# Mutating a nanobody against a bacterial plasmid stabilization protein

The target is a plasmid stabilization protein from bacteria, possibly a single domain of it. The site considered here spans helices, strands and loops, and offers both nonpolar and charged side chains.

Target sequence: MKAVVFQEDAETEMLEAAAYYEAQQDDLGRRFLAAVQDAINRILLNPSLYPVVEFDVQRCLTKIFPFGVLFRNRPDKIEVIAVMHLHRDPNYWQERRG

Starting nanobody, 124 residues: QVQLVESGGGLVQPGGSLRLSCAASGFLFRILPMNWVRQPPGKGLEWVSAINEGGDETYYADSVEGRFTIIRDNDKKMVYLQMTSLKTEDTAVYYCARVRFLVPPPDAEYIRPEGQGTQVTVSS

Modelled complex:
Amino acid sequence: MKAVVFQEDAETEMLEAAAYYEAQQDDLGRRFLAAVQDAINRILLNPSLYPVVEFDVQRCLTKIFPFGVLFRNRPDKIEVIAVMHLHRDPNYWQERRG
Amino acid sequence: QVQLVESGGGLVQPGGSLRLSCAASGFLFRILPMNWVRQPPGKGLEWVSAINEGGDETYYADSVEGRFTIIRDNDKKMVYLQMTSLKTEDTAVYYCARVRFLVPPPDAEYIRPEGQGTQVTVSS
């Protein structure tokens, strides 16, 4: 099973989203993190199922929450480059590809 | 601003006991799983233990299972590592860290310690 690595910006935005949701309703931030973990588990099971959005970056949607996990499937790891709200500008993460 | 402050380290003899503490602030502690990792002298990081957000699921590296106990207190925003039957190979700087992914244990190479750590030295 491959390791999962978050780019620092991806981890930060995920934890900020979790804090935002927890402020809206008790336990909602924890449920958001569980949805991201579920998406990551689905990526780990078969990363090839998920559509390429640009070059070598794929996207797996979370259930219930309007987020996409943007990842790169490398030989030794899954690299998470963004945990993106689906209504954001799709180009903001492109500088993270390097 | 996120802070994780480790304490409780020291010099102990083999077979001794020590309890490490980690004080957390600046983030929503109660919804996150937490880790302990360690860095032995001249080596990279090793994963030691993890605990889920509720404190009822705990995980240990094979090298410490049965000897170490991870505990958390969500009201005080604290994580503890109770260490017993200490061995010289337990000598390391110990860090607590937030966990993005509880199961399976993450590769310690990719964990980012955020505190200064606390030194544990086990020496006869």

All structures and outcomes are computed, so each verdict describes a predicted interface that no experiment has checked. Numbering is sequential along each chain and follows no antibody scheme. Each step mutates the running best, initially the starting design, and is compared with it. CDR1, CDR2 and CDR3 are the binder's three variable loops.

## Step 1: R112Y

Is R112Y a favourable change for binding the target?

Result: No, it is predicted to be unfavourable. An aromatic ring replaces a positive charge late in CDR3. Neither version can be placed reliably on the target, so contacts cannot explain the decline. The starting design remains the running best.

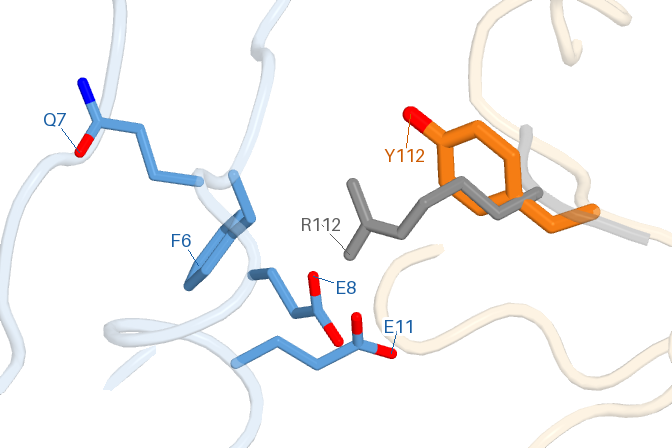
R112Y, with the old side chain in gray, the new one in orange, and target Phe6, Gln7, Glu8 and Glu11 in blue. Here and below, any dashes link polar atoms that lie close in one sampled model; only those that persist from model to model count as bonds in the text.

## Step 2: L32M

Should we worry that L32M might harm binding?

Result: Yes, binding is predicted to worsen. A branched CDR1 side chain becomes longer and more flexible, but again there is no dependable binding arrangement to interpret. Binder Leu32 stays.

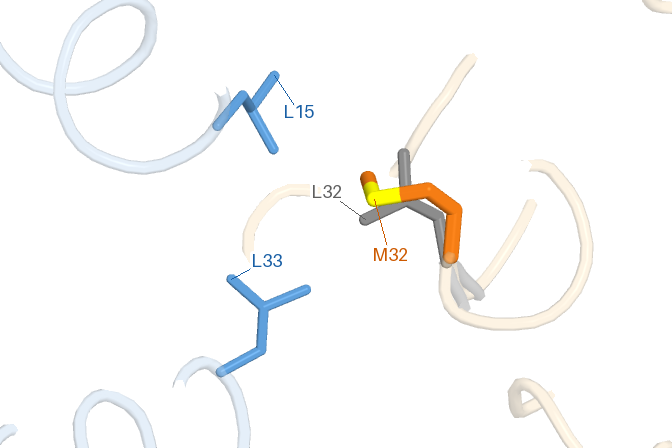
L32M with target Leu15 and Leu33.

## Step 3: L28I/L102F

Is L28I/L102F bad news for binding?

Result: No, the prediction is good news, and the binder now adopts a defined position. In CDR1, Ile28 rests against target Ala19 and Glu22. In CDR3, Phe102 forms a backbone hydrogen bond to target Gln37. Both mutations change shape while staying nonpolar, which may help the loops settle, though neither can be credited alone. Both are carried forward.

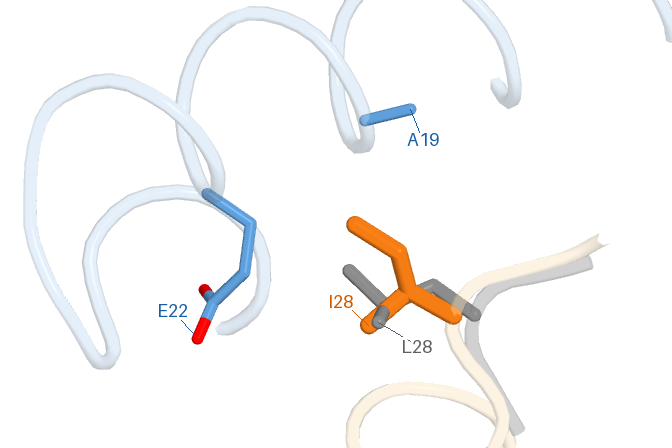
L28I with target Ala19 and Glu22.

## Step 4: F101I/V103I

What is the binding outcome of F101I/V103I?

Result: No meaningful shift is predicted. In CDR3, Ile101 keeps phenylalanine's contacts with target Phe6, Gln37 and Ile40 and adds Met14 and Val36. Binder Val103 only grazes the target, whereas Ile103 sits against its Val4 and Leu44. The extra contacts bring no evident benefit, and the pair is set aside.

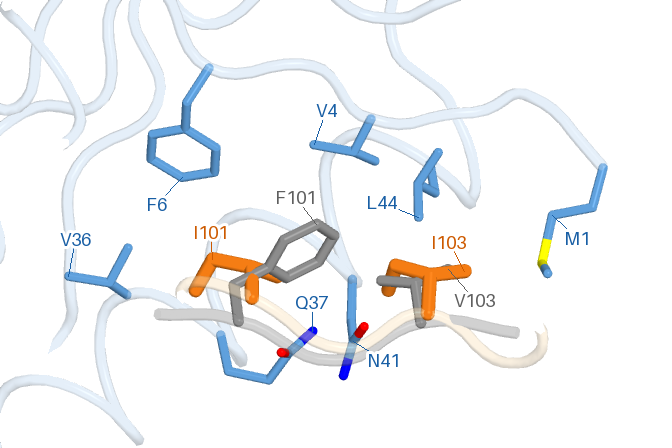
F101I/V103I with target Val4, Phe6, Val36, Gln37 and Leu44.

## Step 5: R30N/R112W

Does R30N/R112W favour binding?

Result: No, it is predicted to be strongly unfavourable. In the running best, binder Arg30 in CDR1 forms salt bridges with target Glu22 and Asp26. Binder Arg112 pairs with target Glu11, touches Glu8 and hydrogen bonds to the Phe6 backbone. The variant has no reliable placement, plausibly because it removes positive charges facing acidic residues. Both arginines stay.

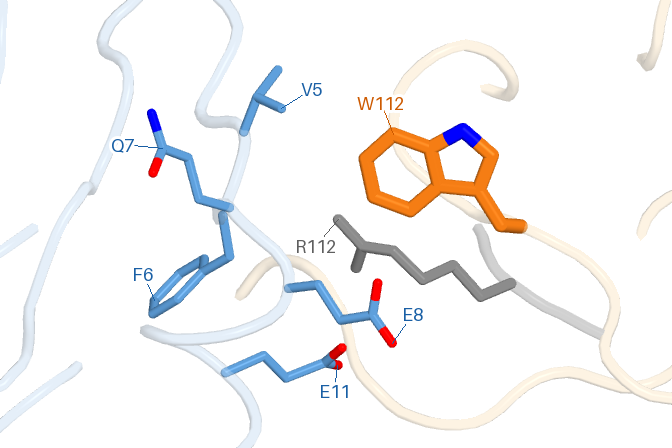
R112W with target Val5, Phe6, Gln7, Glu8 and Glu11.

## Step 6: I31D/R100N

Is there reason to fear that I31D/R100N damages binding?

Result: Yes, binding is predicted to worsen greatly, and the placement becomes uncertain. Ile31 in CDR1 normally nestles among target Ala18, Glu22, Gly29, Arg30 and Leu33, while Arg100 in CDR3 forms a salt bridge with target Glu11. Aspartate would bring a negative charge into a partly nonpolar patch beside a glutamate, although the lost bridge may also matter. Neither mutation is kept.

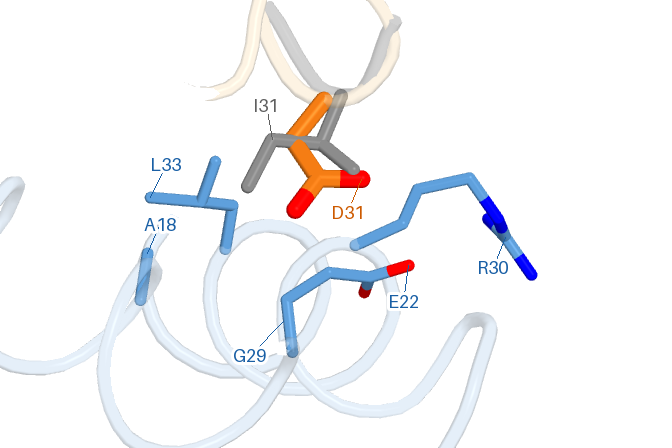
I31D laid onto the earlier design's pose, with target Ala18, Glu22, Gly29, Arg30 and Leu33.

## Step 7: I31W/E53N

Does I31W/E53N spell bad news for binding?

Result: Yes, the prediction is very bad news, with no trustworthy arrangement remaining. Tryptophan may be too bulky for the space binder Ile31 fills between target Ala18, Gly29 and Leu33. However, Glu53 in CDR2, which leans on target Arg30, changes too, so the blame cannot be divided. The running best stands.

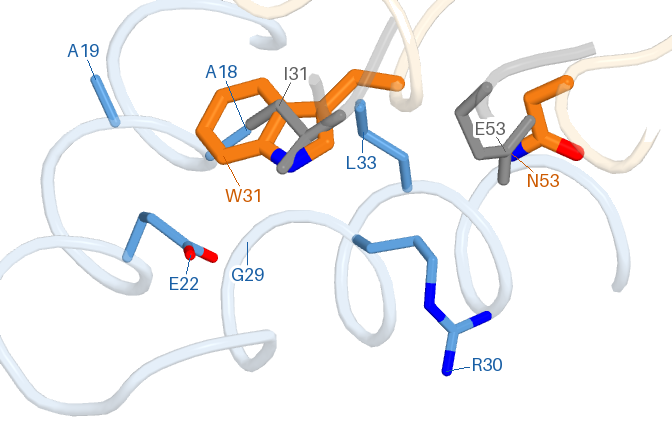
I31W/E53N with target Ala18, Glu22, Gly29, Arg30 and Leu33.

## Step 8: R98V/P104W

What does R98V/P104W do to binding?

Result: A reduction is predicted, and the binder loses its defined position. In CDR3, Arg98 only brushes target Glu11 and Leu15, and Pro104 hardly reaches target Met1. Such light contacts explain little, though either residue might support the loop's shape. The pair is dropped.

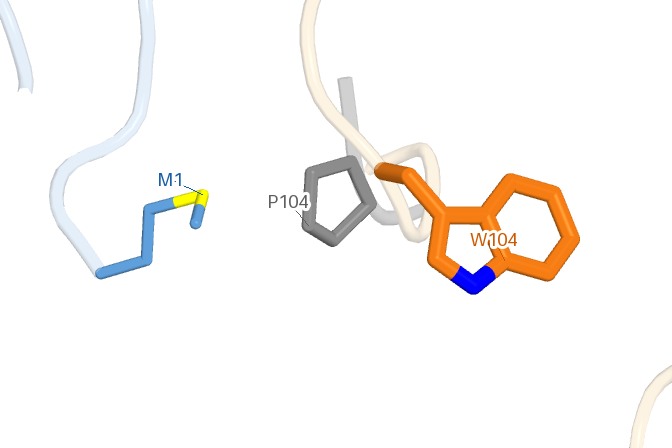
P104W with target Met1.

## Step 9: P33G/F101I

Is P33G/F101I a favourable change?

Result: Yes, it is predicted to be favourable. Binder Ile101 retains contact with target Phe6, Gln37 and Ile40 and gains Val36, suggesting that a branched aliphatic chain suits this largely nonpolar surface. Position 33 in CDR1 makes no lasting contact before or after. Since F101I was neutral alongside V103I, glycine's flexibility may contribute indirectly, but no variant isolates it. Both mutations join the running best.

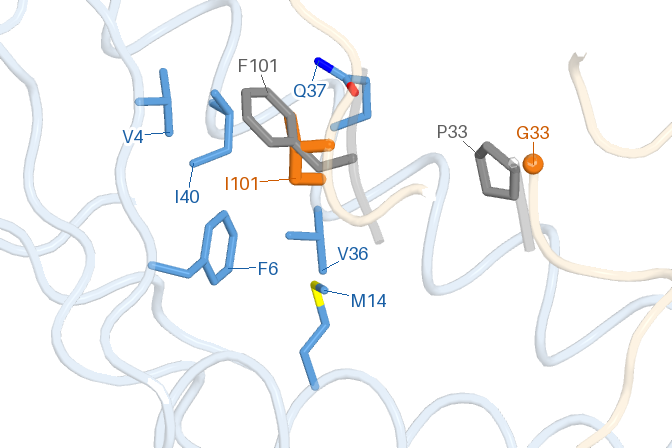
P33G/F101I with target Phe6, Met14, Val36, Gln37 and Ile40.

## Step 10: R100L

Should we worry that R100L might weaken binding?

Result: No, it is expected to enhance it. Binder Arg100 lies against target Glu11 and Met14, with a salt bridge to the glutamate. Leu100 gives up the bridge, still touches both residues and adds target Leu15. Nonpolar packing on this helix apparently outweighs the charge pair. Leu100 is carried forward.

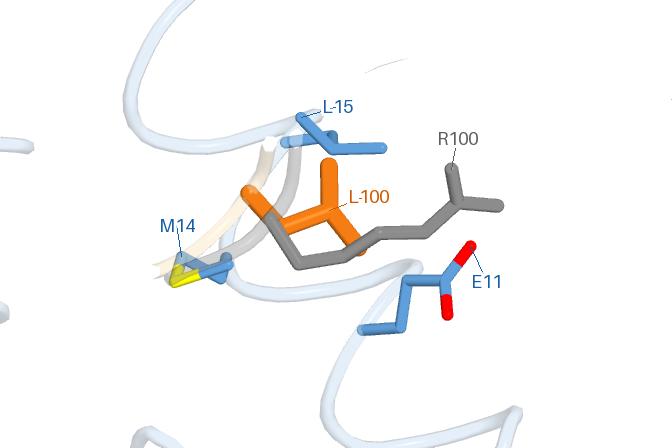
R100L with target Glu11, Met14 and Leu15.

## Step 11: I31W

Is I31W on its own bad news for binding?

Result: Yes, predicted binding is far worse. Binder Trp31 touches the same target residues as isoleucine, but its neighbours suffer: binder Ile28 loses target Ala19 and Glu22, and binder Arg30 loses its packing against Glu22. The large ring probably pushes this part of CDR1 away from the helix. Ile31 stays.

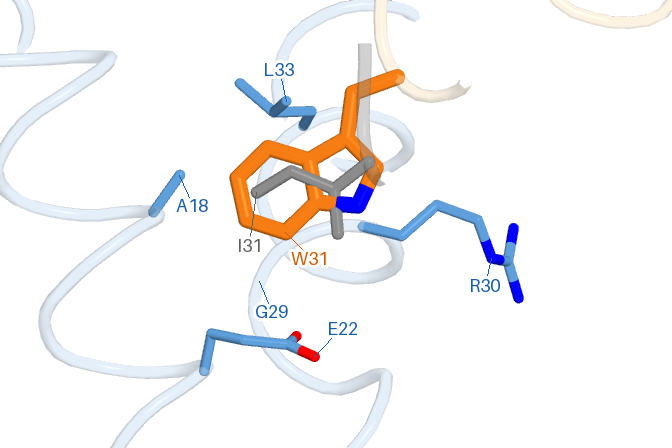
I31W with target Ala18, Glu22, Gly29, Arg30 and Leu33.

## Step 12: F102L/Y110P

What is the binding outcome of F102L/Y110P?

Result: A large reduction is predicted. Binder Leu102 preserves the backbone hydrogen bond to target Gln37. Further along CDR3, Tyr110 lies on Ala3 and Val5 of a target strand, and Pro110 loses that contact. The missing ring is a plausible cause, though proline's backbone constraint or F102L could contribute. Neither is kept.

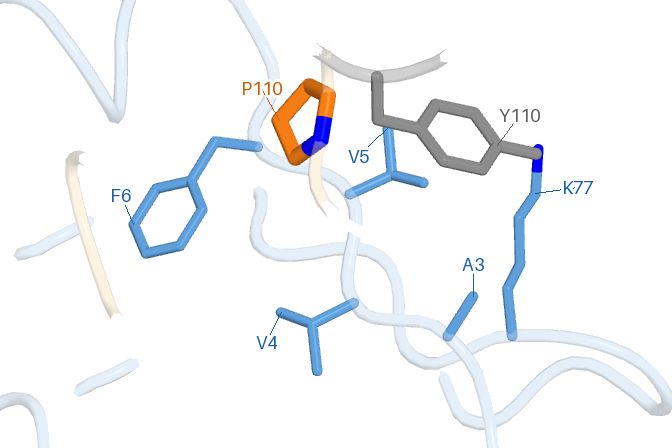
Y110P with target Ala3, Val4, Val5, Phe6 and Lys77.

## Step 13: R30K/G54L

Is R30K/G54L favourable for binding the target?

Result: Yes, the prediction is favourable. Binder Lys30 maintains the salt bridges to target Glu22 and Asp26, although arginine's additional packing goes. In CDR2, Leu54 reaches target Arg30, where glycine made no stable contact. Adding surface while conserving charge may explain the gain, and the pair enters the running best.

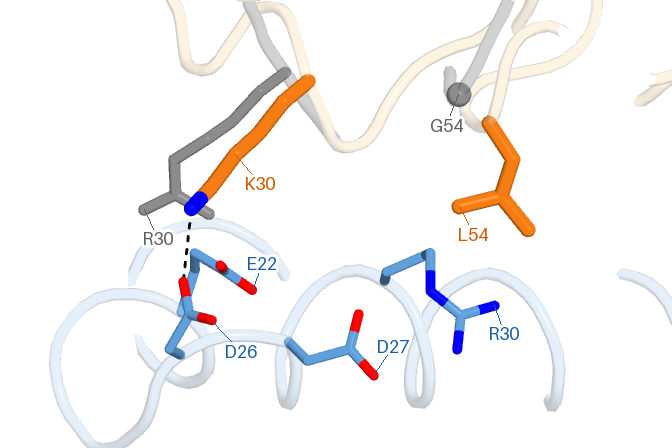
R30K/G54L with target Glu22, Asp26, Asp27 and Arg30.

## Step 14: P104L/R112K

Is P104L/R112K a cause for concern?

Result: No, it seems to leave predicted binding alone. Binder position 104 loses its faint touch on target Met1, and binder Val103 loses target Leu44. Binder Arg112, unlike in step 5, has no persistent contact in the running best, and lysine makes none either, which may explain the tolerance there. The pair is not adopted.

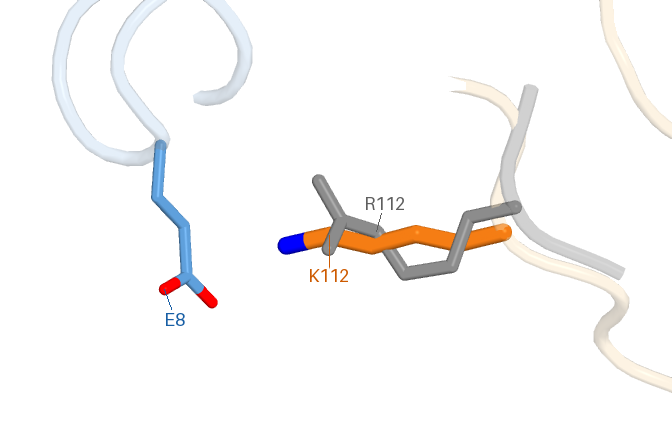
R112K with target Glu8.

## Step 15: K30F/Y110Q

Does K30F/Y110Q mean bad news for binding?

Result: Yes, a large loss is predicted. Binder Phe30 touches target Glu22 but cannot form lysine's salt bridges. Binder Gln110 only skims target Val5, where tyrosine covered Ala3 and Val5, and binder Ile31 loses target Ala18. Both CDR1 and CDR3 give up contacts, so either mutation could be responsible. Both are discarded.

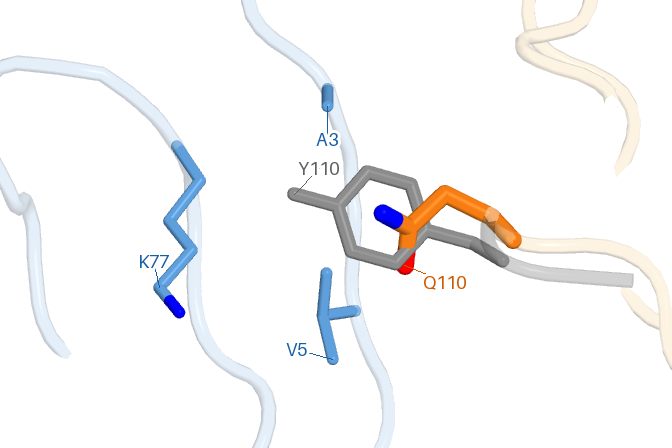
Y110Q with target Ala3, Val5 and Lys77.

## Step 16: I101F/F102L

How does binding respond to I101F/F102L?

Result: A reduction is predicted. Binder Phe101 keeps target Phe6 but loses Val36, Gln37 and Ile40. Binder Leu102 loses the backbone hydrogen bond, and Val103 parts from target Val4 and Leu44. That bond survived F102L in step 12, so the ring at 101 may be displacing this stretch of CDR3. The running best is unchanged.

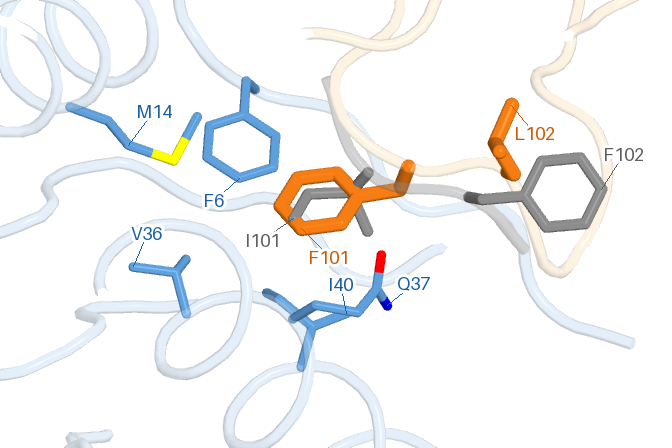
I101F/F102L with target Phe6, Met14, Val36, Gln37 and Ile40.

## Step 17: E109D

Is E109D a favourable change?

Result: It is predicted to be neutral, neither favourable nor harmful. This CDR3 side chain shortens but keeps its charge, and neither form holds a contact with the target. Binder Glu109 stays.

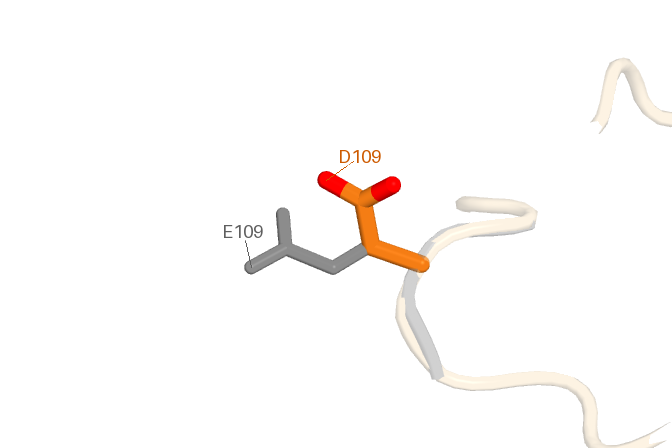
E109D, with no target residue close enough to be drawn.

## Step 18: E109D/R112K

Should we worry about binding with E109D/R112K?

Result: No, predicted binding stays about the same. Both CDR3 mutations conserve charge, and neither position consistently engages the target before or after, which probably explains the indifference. The pair is not carried forward.

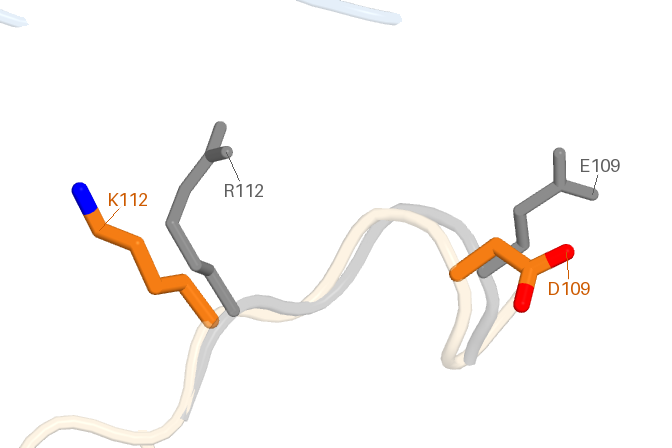
E109D/R112K, with no target residue near enough to appear.

## The overall best design

The best design comes from step 13 and carries L28I/R30K/P33G/G54L/R100L/F101I/L102F. Its predicted binding is far better than the starting design's, with moderate confidence in the modelled interface.

Final sequence: QVQLVESGGGLVQPGGSLRLSCAASGFIFKILGMNWVRQPPGKGLEWVSAINELGDETYYADSVEGRFTIIRDNDKKMVYLQMTSLKTEDTAVYYCARVLIFVPPPDAEYIRPEGQGTQVTVSS

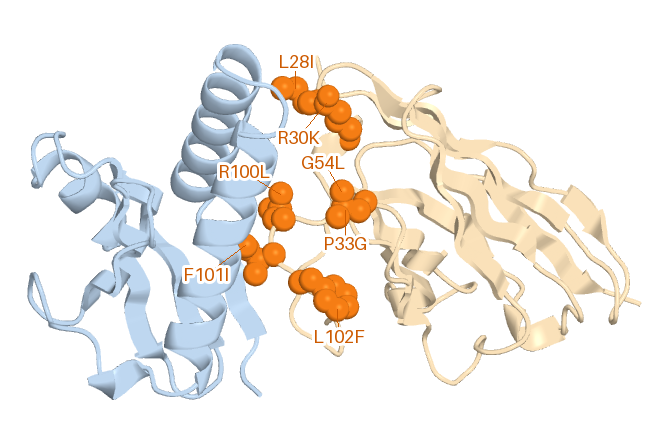
The whole final complex, with the target in pale blue, the binder in pale orange and side chains that differ from the start as orange spheres.

## What this target wants from a binder

In CDR1, the predictions favour a positive side chain at 30, facing target Glu22 and Asp26, amid medium-sized aliphatic residues. Binder Ile28 meets target Ala19 and Glu22, binder Ile31 fits among target Ala18, Gly29 and Leu33, and binder Leu32 covers target Leu15. In CDR2, Glu53 and Leu54 both rest on target Arg30, the glutamate adding a salt bridge.

In CDR3, they favour mainly nonpolar packing: leucine at 100 against target Met14 and Leu15, isoleucine at 101 against target Phe6, Val36 and Ile40, valine at 103 against target Met1, Val4 and Leu44, and tyrosine at 110 over target Ala3 and Val5. Binder Phe102 supplies a backbone hydrogen bond to target Gln37. Only the gain from Leu100 is isolated by a single mutation.

The clearest thing to avoid is tryptophan at binder position 31. Paired mutations also argue, less directly, against aspartate at 31, losing the charge at 30, replacing Tyr110 or restoring phenylalanine at 101. Conservative swaps at 109 and 112 offer no predicted gain.